# A nanobody against the strand and helices of a PqqD family protein

A phenylalanine stands out from one of the strands of the target, an HPr-rel-A system PqqD family protein from unclassified Bacteroidota, represented here by what may be a single domain. The binding site runs from this ring across a neighbouring strand to a hydrophobic pocket bordered by helices. The binder is a nanobody of 126 residues. All structures and binding effects described here come from computation, and none has been measured.

Target sequence: MQINKNIAISDSGFLFNPATGESYSLNTTGTELLNLIKEGKTLDEITSIFIEKYDTDKITVEKDYQDFTEVIMQYNLSESDAK

Starting nanobody: EVQLVESGGGLVQAGDSLRLSCTASGRIDSIALVAWFRQAPGKEREFVSVIRWSDGATDYADSVRGRFSISADSAKNTVYLQMNSLKPEDTAVYYCAVNTSRNLLTPFVAESFDHWGQGTQVTVSS

This is the structural model for those sequences.
Amino acid sequence: MQINKNIAISDSGFLFNPATGESYSLNTTGTELLNLIKEGKTLDEITSIFIEKYDTDKITVEKDYQDFTEVIMQYNLSESDAK
Amino acid sequence: EVQLVESGGGLVQAGDSLRLSCTASGRIDSIALVAWFRQAPGKEREFVSVIRWSDGATDYADSVRGRFSISADSAKNTVYLQMNSLKPEDTAVYYCAVNTSRNLLTPFVAESFDHWGQGTQVTVSS
Repeated sequence: MQINKNIAISDSGFLFNPATGESYSLNTTGTELLNLIKEGKTLDEITSIFIEKYDTDKITVEKDYQDFTEVIMQYNLSESDAK
Repeated sequence: EVQLVESGGGLVQAGDSLRLSCTASGRIDSIALVAWFRQAPGKEREFVSVIRWSDGATDYADSVRGRFSISADSAKNTVYLQMNSLKPEDTAVYYCAVNTSRNLLTPFVAESFDHWGQGTQVTVSS
């Protein structure tokens, strides 16, 4: 998954989609997920990072990742033709 | 469980400034976002500004960016909206709203906010 390059991202973890005019807030987990996705990390790499950093497990991280990517696609925040 | 009371609305001239207040009570430890929305006659509620309770980060609708400023006084459980350079287009009922969810991503639309104040009227004459 690639984040739509036209999405404006503030230093504080706010998103703006100029195509729709809508804005969004990320919580702490969402901000970390977004940053790792933008760095090109895979789901396996993200899972390993979160398990080492937090008291959590693989299934929980994979669900959070899936929930995040579904919401990103629902609000048209991903690249529609990238990859 | 969260109660919100807005104040500070009124009738002003174009170019004037006005400060709105929103005081929260009840289960305020559950608040994630505090936002201002406004509703002009015949229109739907639209996002104006938001402050994230955890770190004080702020965001604004493009229509008010540079003119409005949101801030918080955590000791008083109060959020302010400073509105400068007011225009007749800013005429609306202004609502304070809170989001108490723990979602990863929260859009700034009315459906994201689960507690609302009663609103305060702002009228800007030309």

Residues are numbered sequentially along each chain, without an antibody numbering scheme. In the starting model, the nanobody's CDR2 meets that phenylalanine, target F14, through A57 and D59, while L33 of CDR1 rests on target S25. CDR3 lies along the target strand, making backbone hydrogen bonds to S23, S25 and N27, and its L104 lies against target N27, T29, G30, D64 and F68. Each mutant alters the nanobody and is compared with the baseline, the best design up to that point.

## CDR2 and the edge of the strand

Once R52Y is made, the nanobody is predicted to grip the target far more loosely than the baseline does. In CDR2, R52 hydrogen-bonds to target S25 and to the backbone of S12 and L26, whereas the tyrosine mutant cannot be placed on the target with confidence. A rigid aromatic ring may fit poorly in a space that a flexible arginine can thread through. R52 is retained.

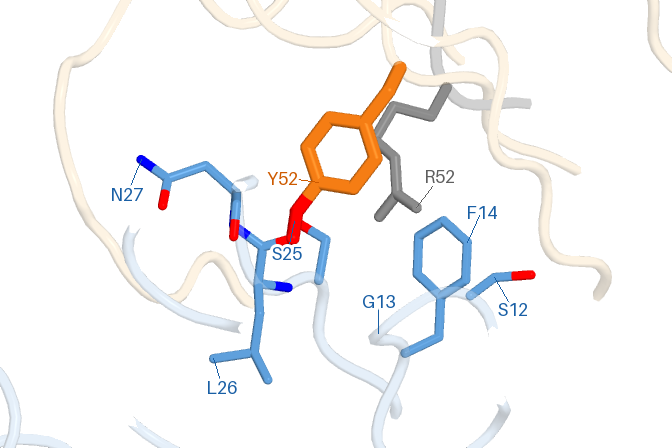
R52Y near target S12, F14, S25 and L26, with the old side chain in gray, the new one in orange and target residues in blue. Each close-up shows one of several predicted models, with close polar atoms joined by dashes; the text goes by what most predictions agree on, which may be fewer bonds.

If T106Q is made, predicted binding is poorer. This CDR3 residue pairs its backbone with that of target S25, a bond that glutamine preserves, and nanobody L105 even gains a contact with target Y75. The contacts therefore do not explain the loss. Threonine, being β-branched, may better support the extended backbone needed for strand pairing, and it stays.

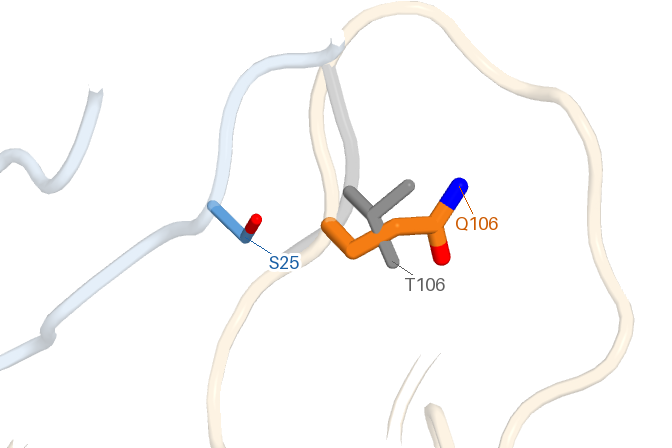
T106Q beside target S25.

With F108N applied, binding is expected to be greatly reduced. Further along CDR3, F108 covers target F14, S23, Y24 and S25 and forms a backbone hydrogen bond with S23. The mutant has no reliable bound model, presumably because a small polar amide is a poor substitute for a hydrophobic ring on this surface. It is discarded.

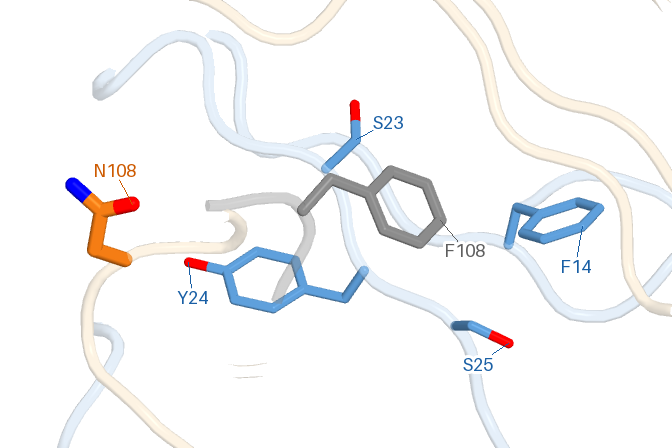
F108N laid onto the earlier design's pose, with target F14, S23, Y24 and S25.

Once F108G is made, the computed grip is likewise much looser than the baseline's, and no convincing pose emerges. Glycine could in principle still bond to the backbone of target S23, but it removes all side-chain packing and makes the loop more flexible. The backbone bond alone appears insufficient, and F108 remains.

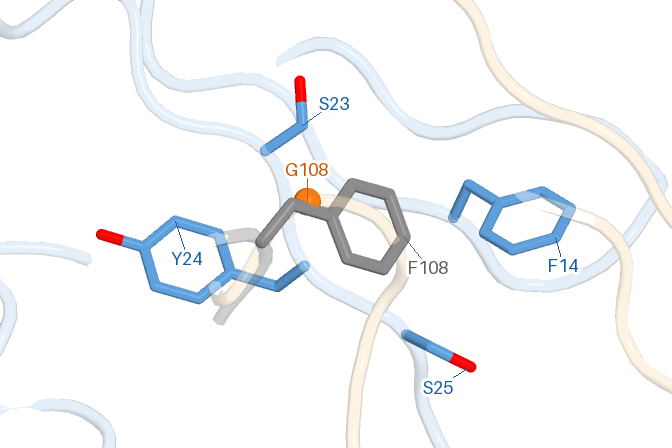
G108 of the F108G mutant laid onto the earlier design's pose, near target F14, S23, Y24 and S25.

## The hydrophobic pocket and the F14 flank

If L105Y is made, binding is predicted to be far poorer. L105 of CDR3 sits between strand and helix, among target Y24, L26, V71 and I72. With tyrosine, the position of the nanobody becomes uncertain. The pocket probably struggles to take a large ring together with a hydroxyl that needs a polar partner, so the baseline keeps leucine.

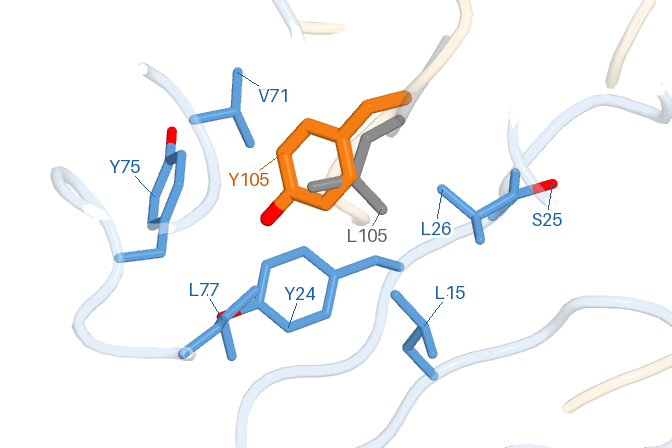
L105Y among target Y24, L26, V71, Y75 and L77.

With T58I applied, predicted binding is roughly maintained. Threonine and isoleucine both merely graze target F14 from CDR2, so the added hydrophobicity seems to find little to act on. The mutation is not adopted.

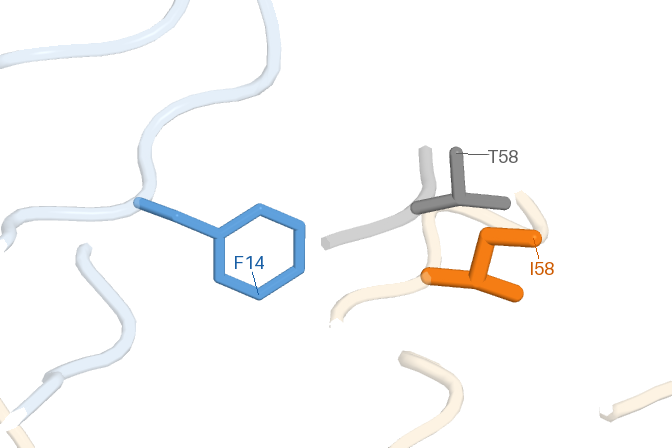
T58I near target F14.

Once L105F is made, the nanobody is expected to hold the target more loosely than the baseline does. Phenylalanine keeps the contacts with target Y24, L26 and V71, but gives up I72 and reaches Y75 and L77. Reaching new residues need not mean a better fit, and the flat ring may suit this pocket less well than an aliphatic chain. The milder penalty relative to tyrosine suggests that the hydroxyl carries a cost of its own. Leucine again stays.

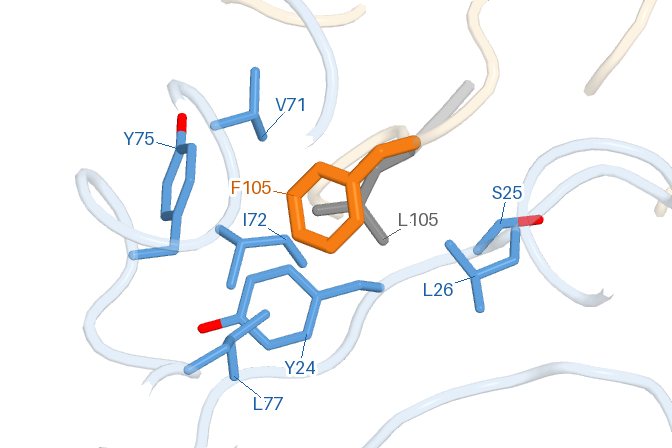
L105F with target Y24, L26, V71, I72, Y75 and L77.

If L105V is made, modelled binding is comparable to the baseline's. Valine still meets target Y24, L26 and V71, and exchanges I72 for F68. A smaller hydrophobic residue thus appears adequate, with the new contact perhaps offsetting the lost volume, but the baseline is unchanged.

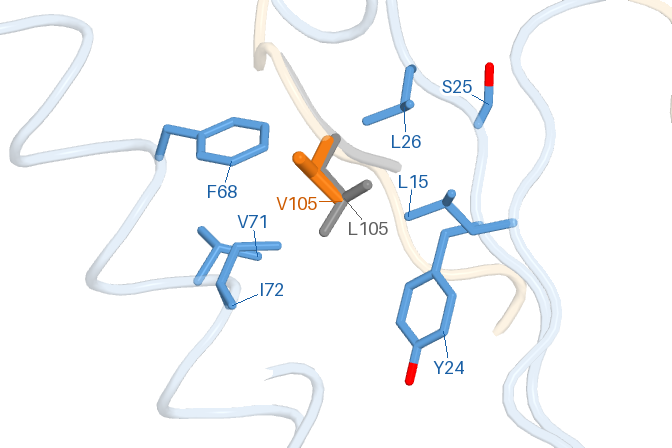
L105V with target Y24, L26, F68, V71 and I72.

With L105S applied, predicted binding falls sharply, and the mutant yields no dependable pose. Serine probably leaves the space between target Y24, L26, V71 and I72 underfilled while bringing a hydroxyl into nonpolar surroundings. It is set aside.

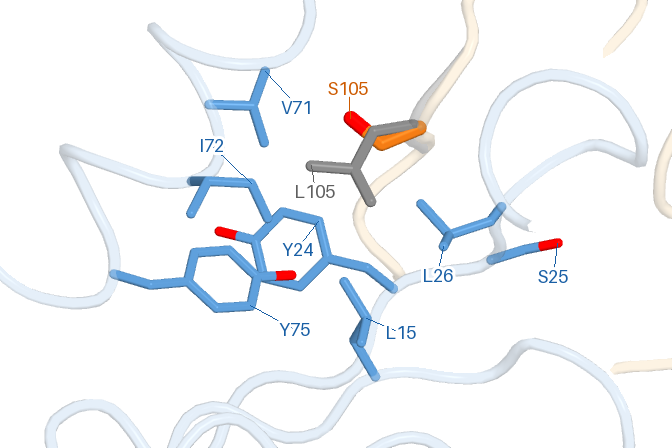
L105S near target Y24, L26, V71 and I72.

Once L105I is made, the nanobody is predicted to grip the target more tightly than the baseline does. Like valine, isoleucine contacts target Y24, L26, F68 and V71, forgoing leucine's contact with I72. It combines valine's β-branch with leucine's volume, which plausibly lets it reach F68 while filling the pocket more completely. L105I enters the baseline.

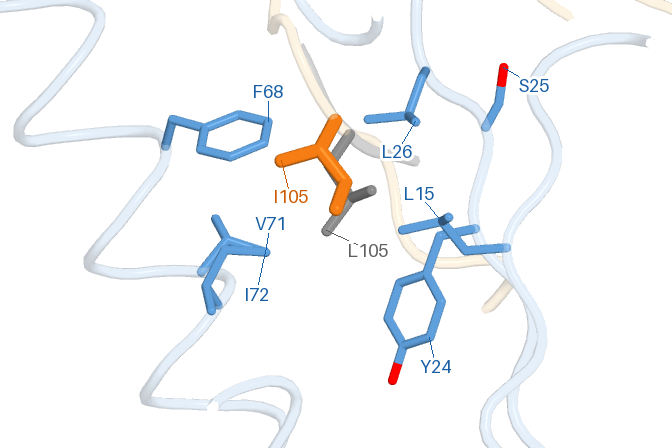
L105I with target Y24, L26, F68, V71 and I72.

## The strand face and its polar margins

If F108L is made on this baseline, binding is computed to be better. Leucine loses the ring's contact with target S25 but still lies against F14, S23 and Y24 and keeps the backbone bond to S23. In CDR2, V50 now meets target F14, and R52 adds a hydrogen bond to the backbone of target G13. The slimmer hydrophobic side chain may allow CDR2 to settle closer. F108L is carried forward alongside L105I.

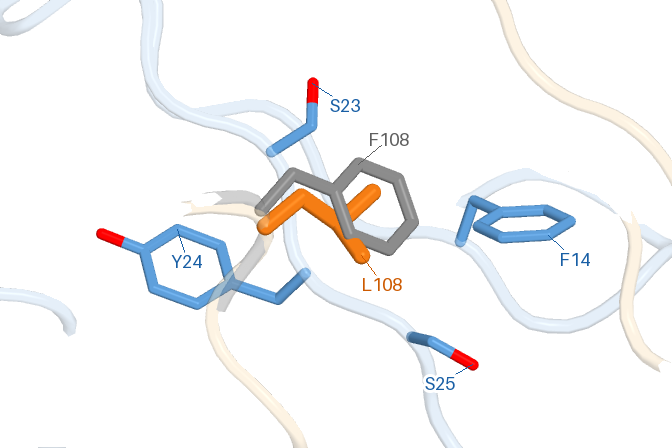
F108L against target F14, S23, Y24 and S25.

With R102K applied, binding is expected to be essentially maintained. Both side chains carry a positive charge, and at this CDR3 position neither does more than brush target N27. A conservative exchange at the periphery seems to matter little, and R102 is left in place.

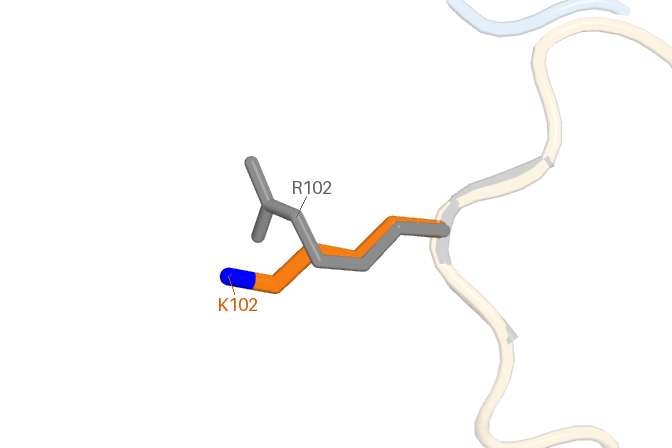
R102K, with no target residue close enough to be drawn.

Once L108N is made, the predicted grip is far looser than the baseline's. The nanobody shifts on the target, and asparagine abandons the contacts with F14, S23 and Y24, including the backbone bond, retaining only a glancing contact with target D55. Nanobody R52 also loses its bonds to target G13 and S25, and P107 leaves target V71. As in the earlier asparagine mutant, a hydrophobic residue at 108 appears necessary to seat the wider interface. L108 is kept.

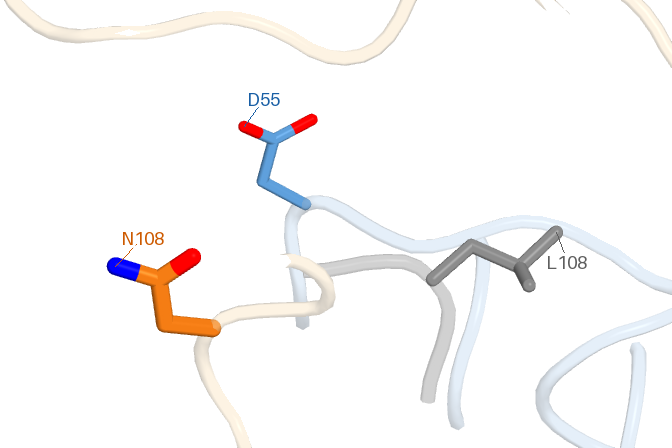
L108N near target D55, with the old binder laid onto the new pose.

If R52V is made, predicted binding is comparable. Valine gives up the hydrogen bonds to target S25 and to the backbone of S12, G13 and L26, and only skims F14 and S25. The contacts do not account for so neutral a result, although the bonds may do little more than repay the cost of stripping water from arginine. This suggests that the penalty for tyrosine reflects its shape more than the missing bonds, with the caveat that the two mutants have different baselines. R52 stays.

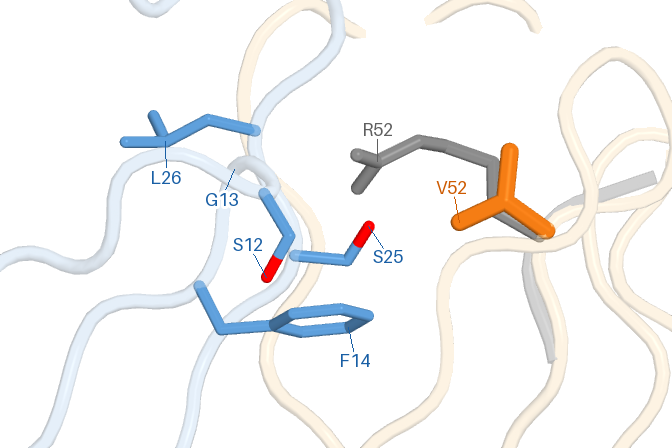
R52V near target S12, G13, F14, S25 and L26.

With T106H applied, modelled binding is reduced. Histidine preserves the backbone bond to target S25, as glutamine does, so the contacts again offer no explanation. Both replacements are larger than threonine and lack its β-branch, consistent with a preference for a compact, strand-favoring residue. The baseline retains T106.

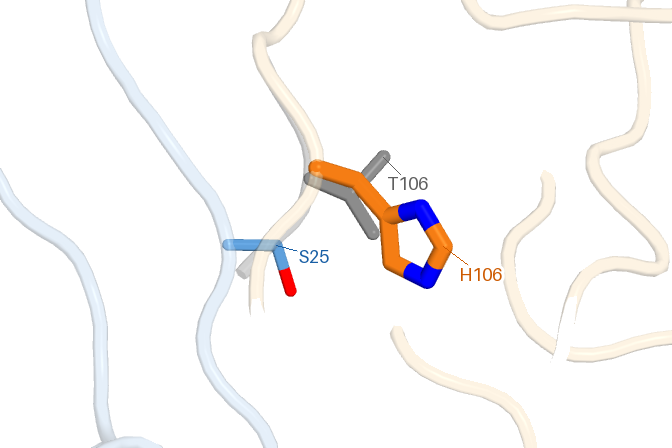
T106H beside target S25.

Once P107R is made, the nanobody is expected to hold the target more tightly than the baseline does. In CDR3, proline rests on target Y24, V71 and Y75. Arginine lets go of V71 but stays against both tyrosines, hydrogen-bonds to Y75 and extends to target E22, forming a salt bridge. Its aliphatic stem and charged tip seem well matched to this aromatic and acidic margin, enough to outweigh the loss of contact between nanobody L108 and target F14. P107R joins the baseline.

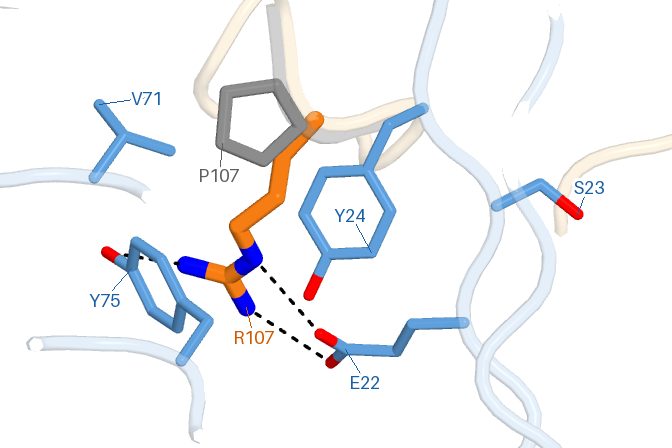
P107R with target E22, Y24, V71 and Y75.

## The interface as a whole

The best design carries L105I/P107R/F108L. Its interface is modelled with confidence, and it is predicted to bind far better than the starting nanobody.

Final nanobody: EVQLVESGGGLVQAGDSLRLSCTASGRIDSIALVAWFRQAPGKEREFVSVIRWSDGATDYADSVRGRFSISADSAKNTVYLQMNSLKPEDTAVYYCAVNTSRNLITRLVAESFDHWGQGTQVTVSS

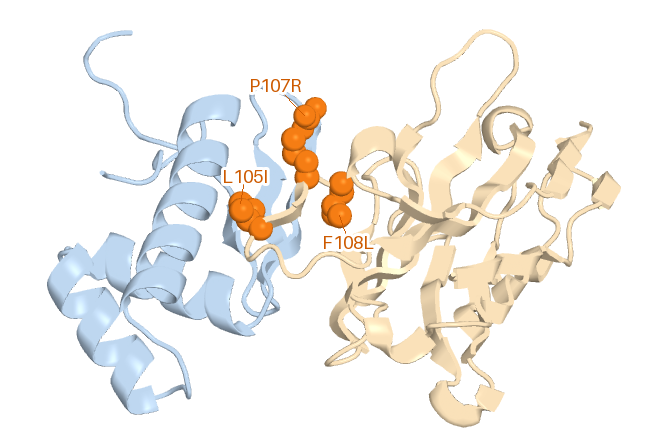
The whole final complex, with the target in pale blue, the binder in pale orange and side chains that differ from the start as orange spheres.

The predictions favor a CDR3 that pairs its backbone with target S23, S25 and N27 and anchors itself with aliphatic side chains. At nanobody position 105, isoleucine best suits the pocket of target Y24, L26, F68 and V71, with leucine and valine serviceable, and aromatic rings and serine to be avoided. Position 108 calls for a hydrophobic residue over target S23 and Y24, leucine in preference to phenylalanine, and neither asparagine nor glycine. Between them, threonine is favored over glutamine or histidine at 106, and arginine over proline at 107, where it can engage target E22 and Y75.

Around this core, nanobody L104 lies against the target's helices, and V50, R52, A57 and D59 surround target F14, although of these only R52 is varied here. That position accepts arginine or valine but disfavors tyrosine, while 58 and 102 appear indifferent to the substitutions tried. Above all, the models favor hydrophobic side chains of fitting shape at 105 and 108, with a positive charge reaching the acidic edge of the strand.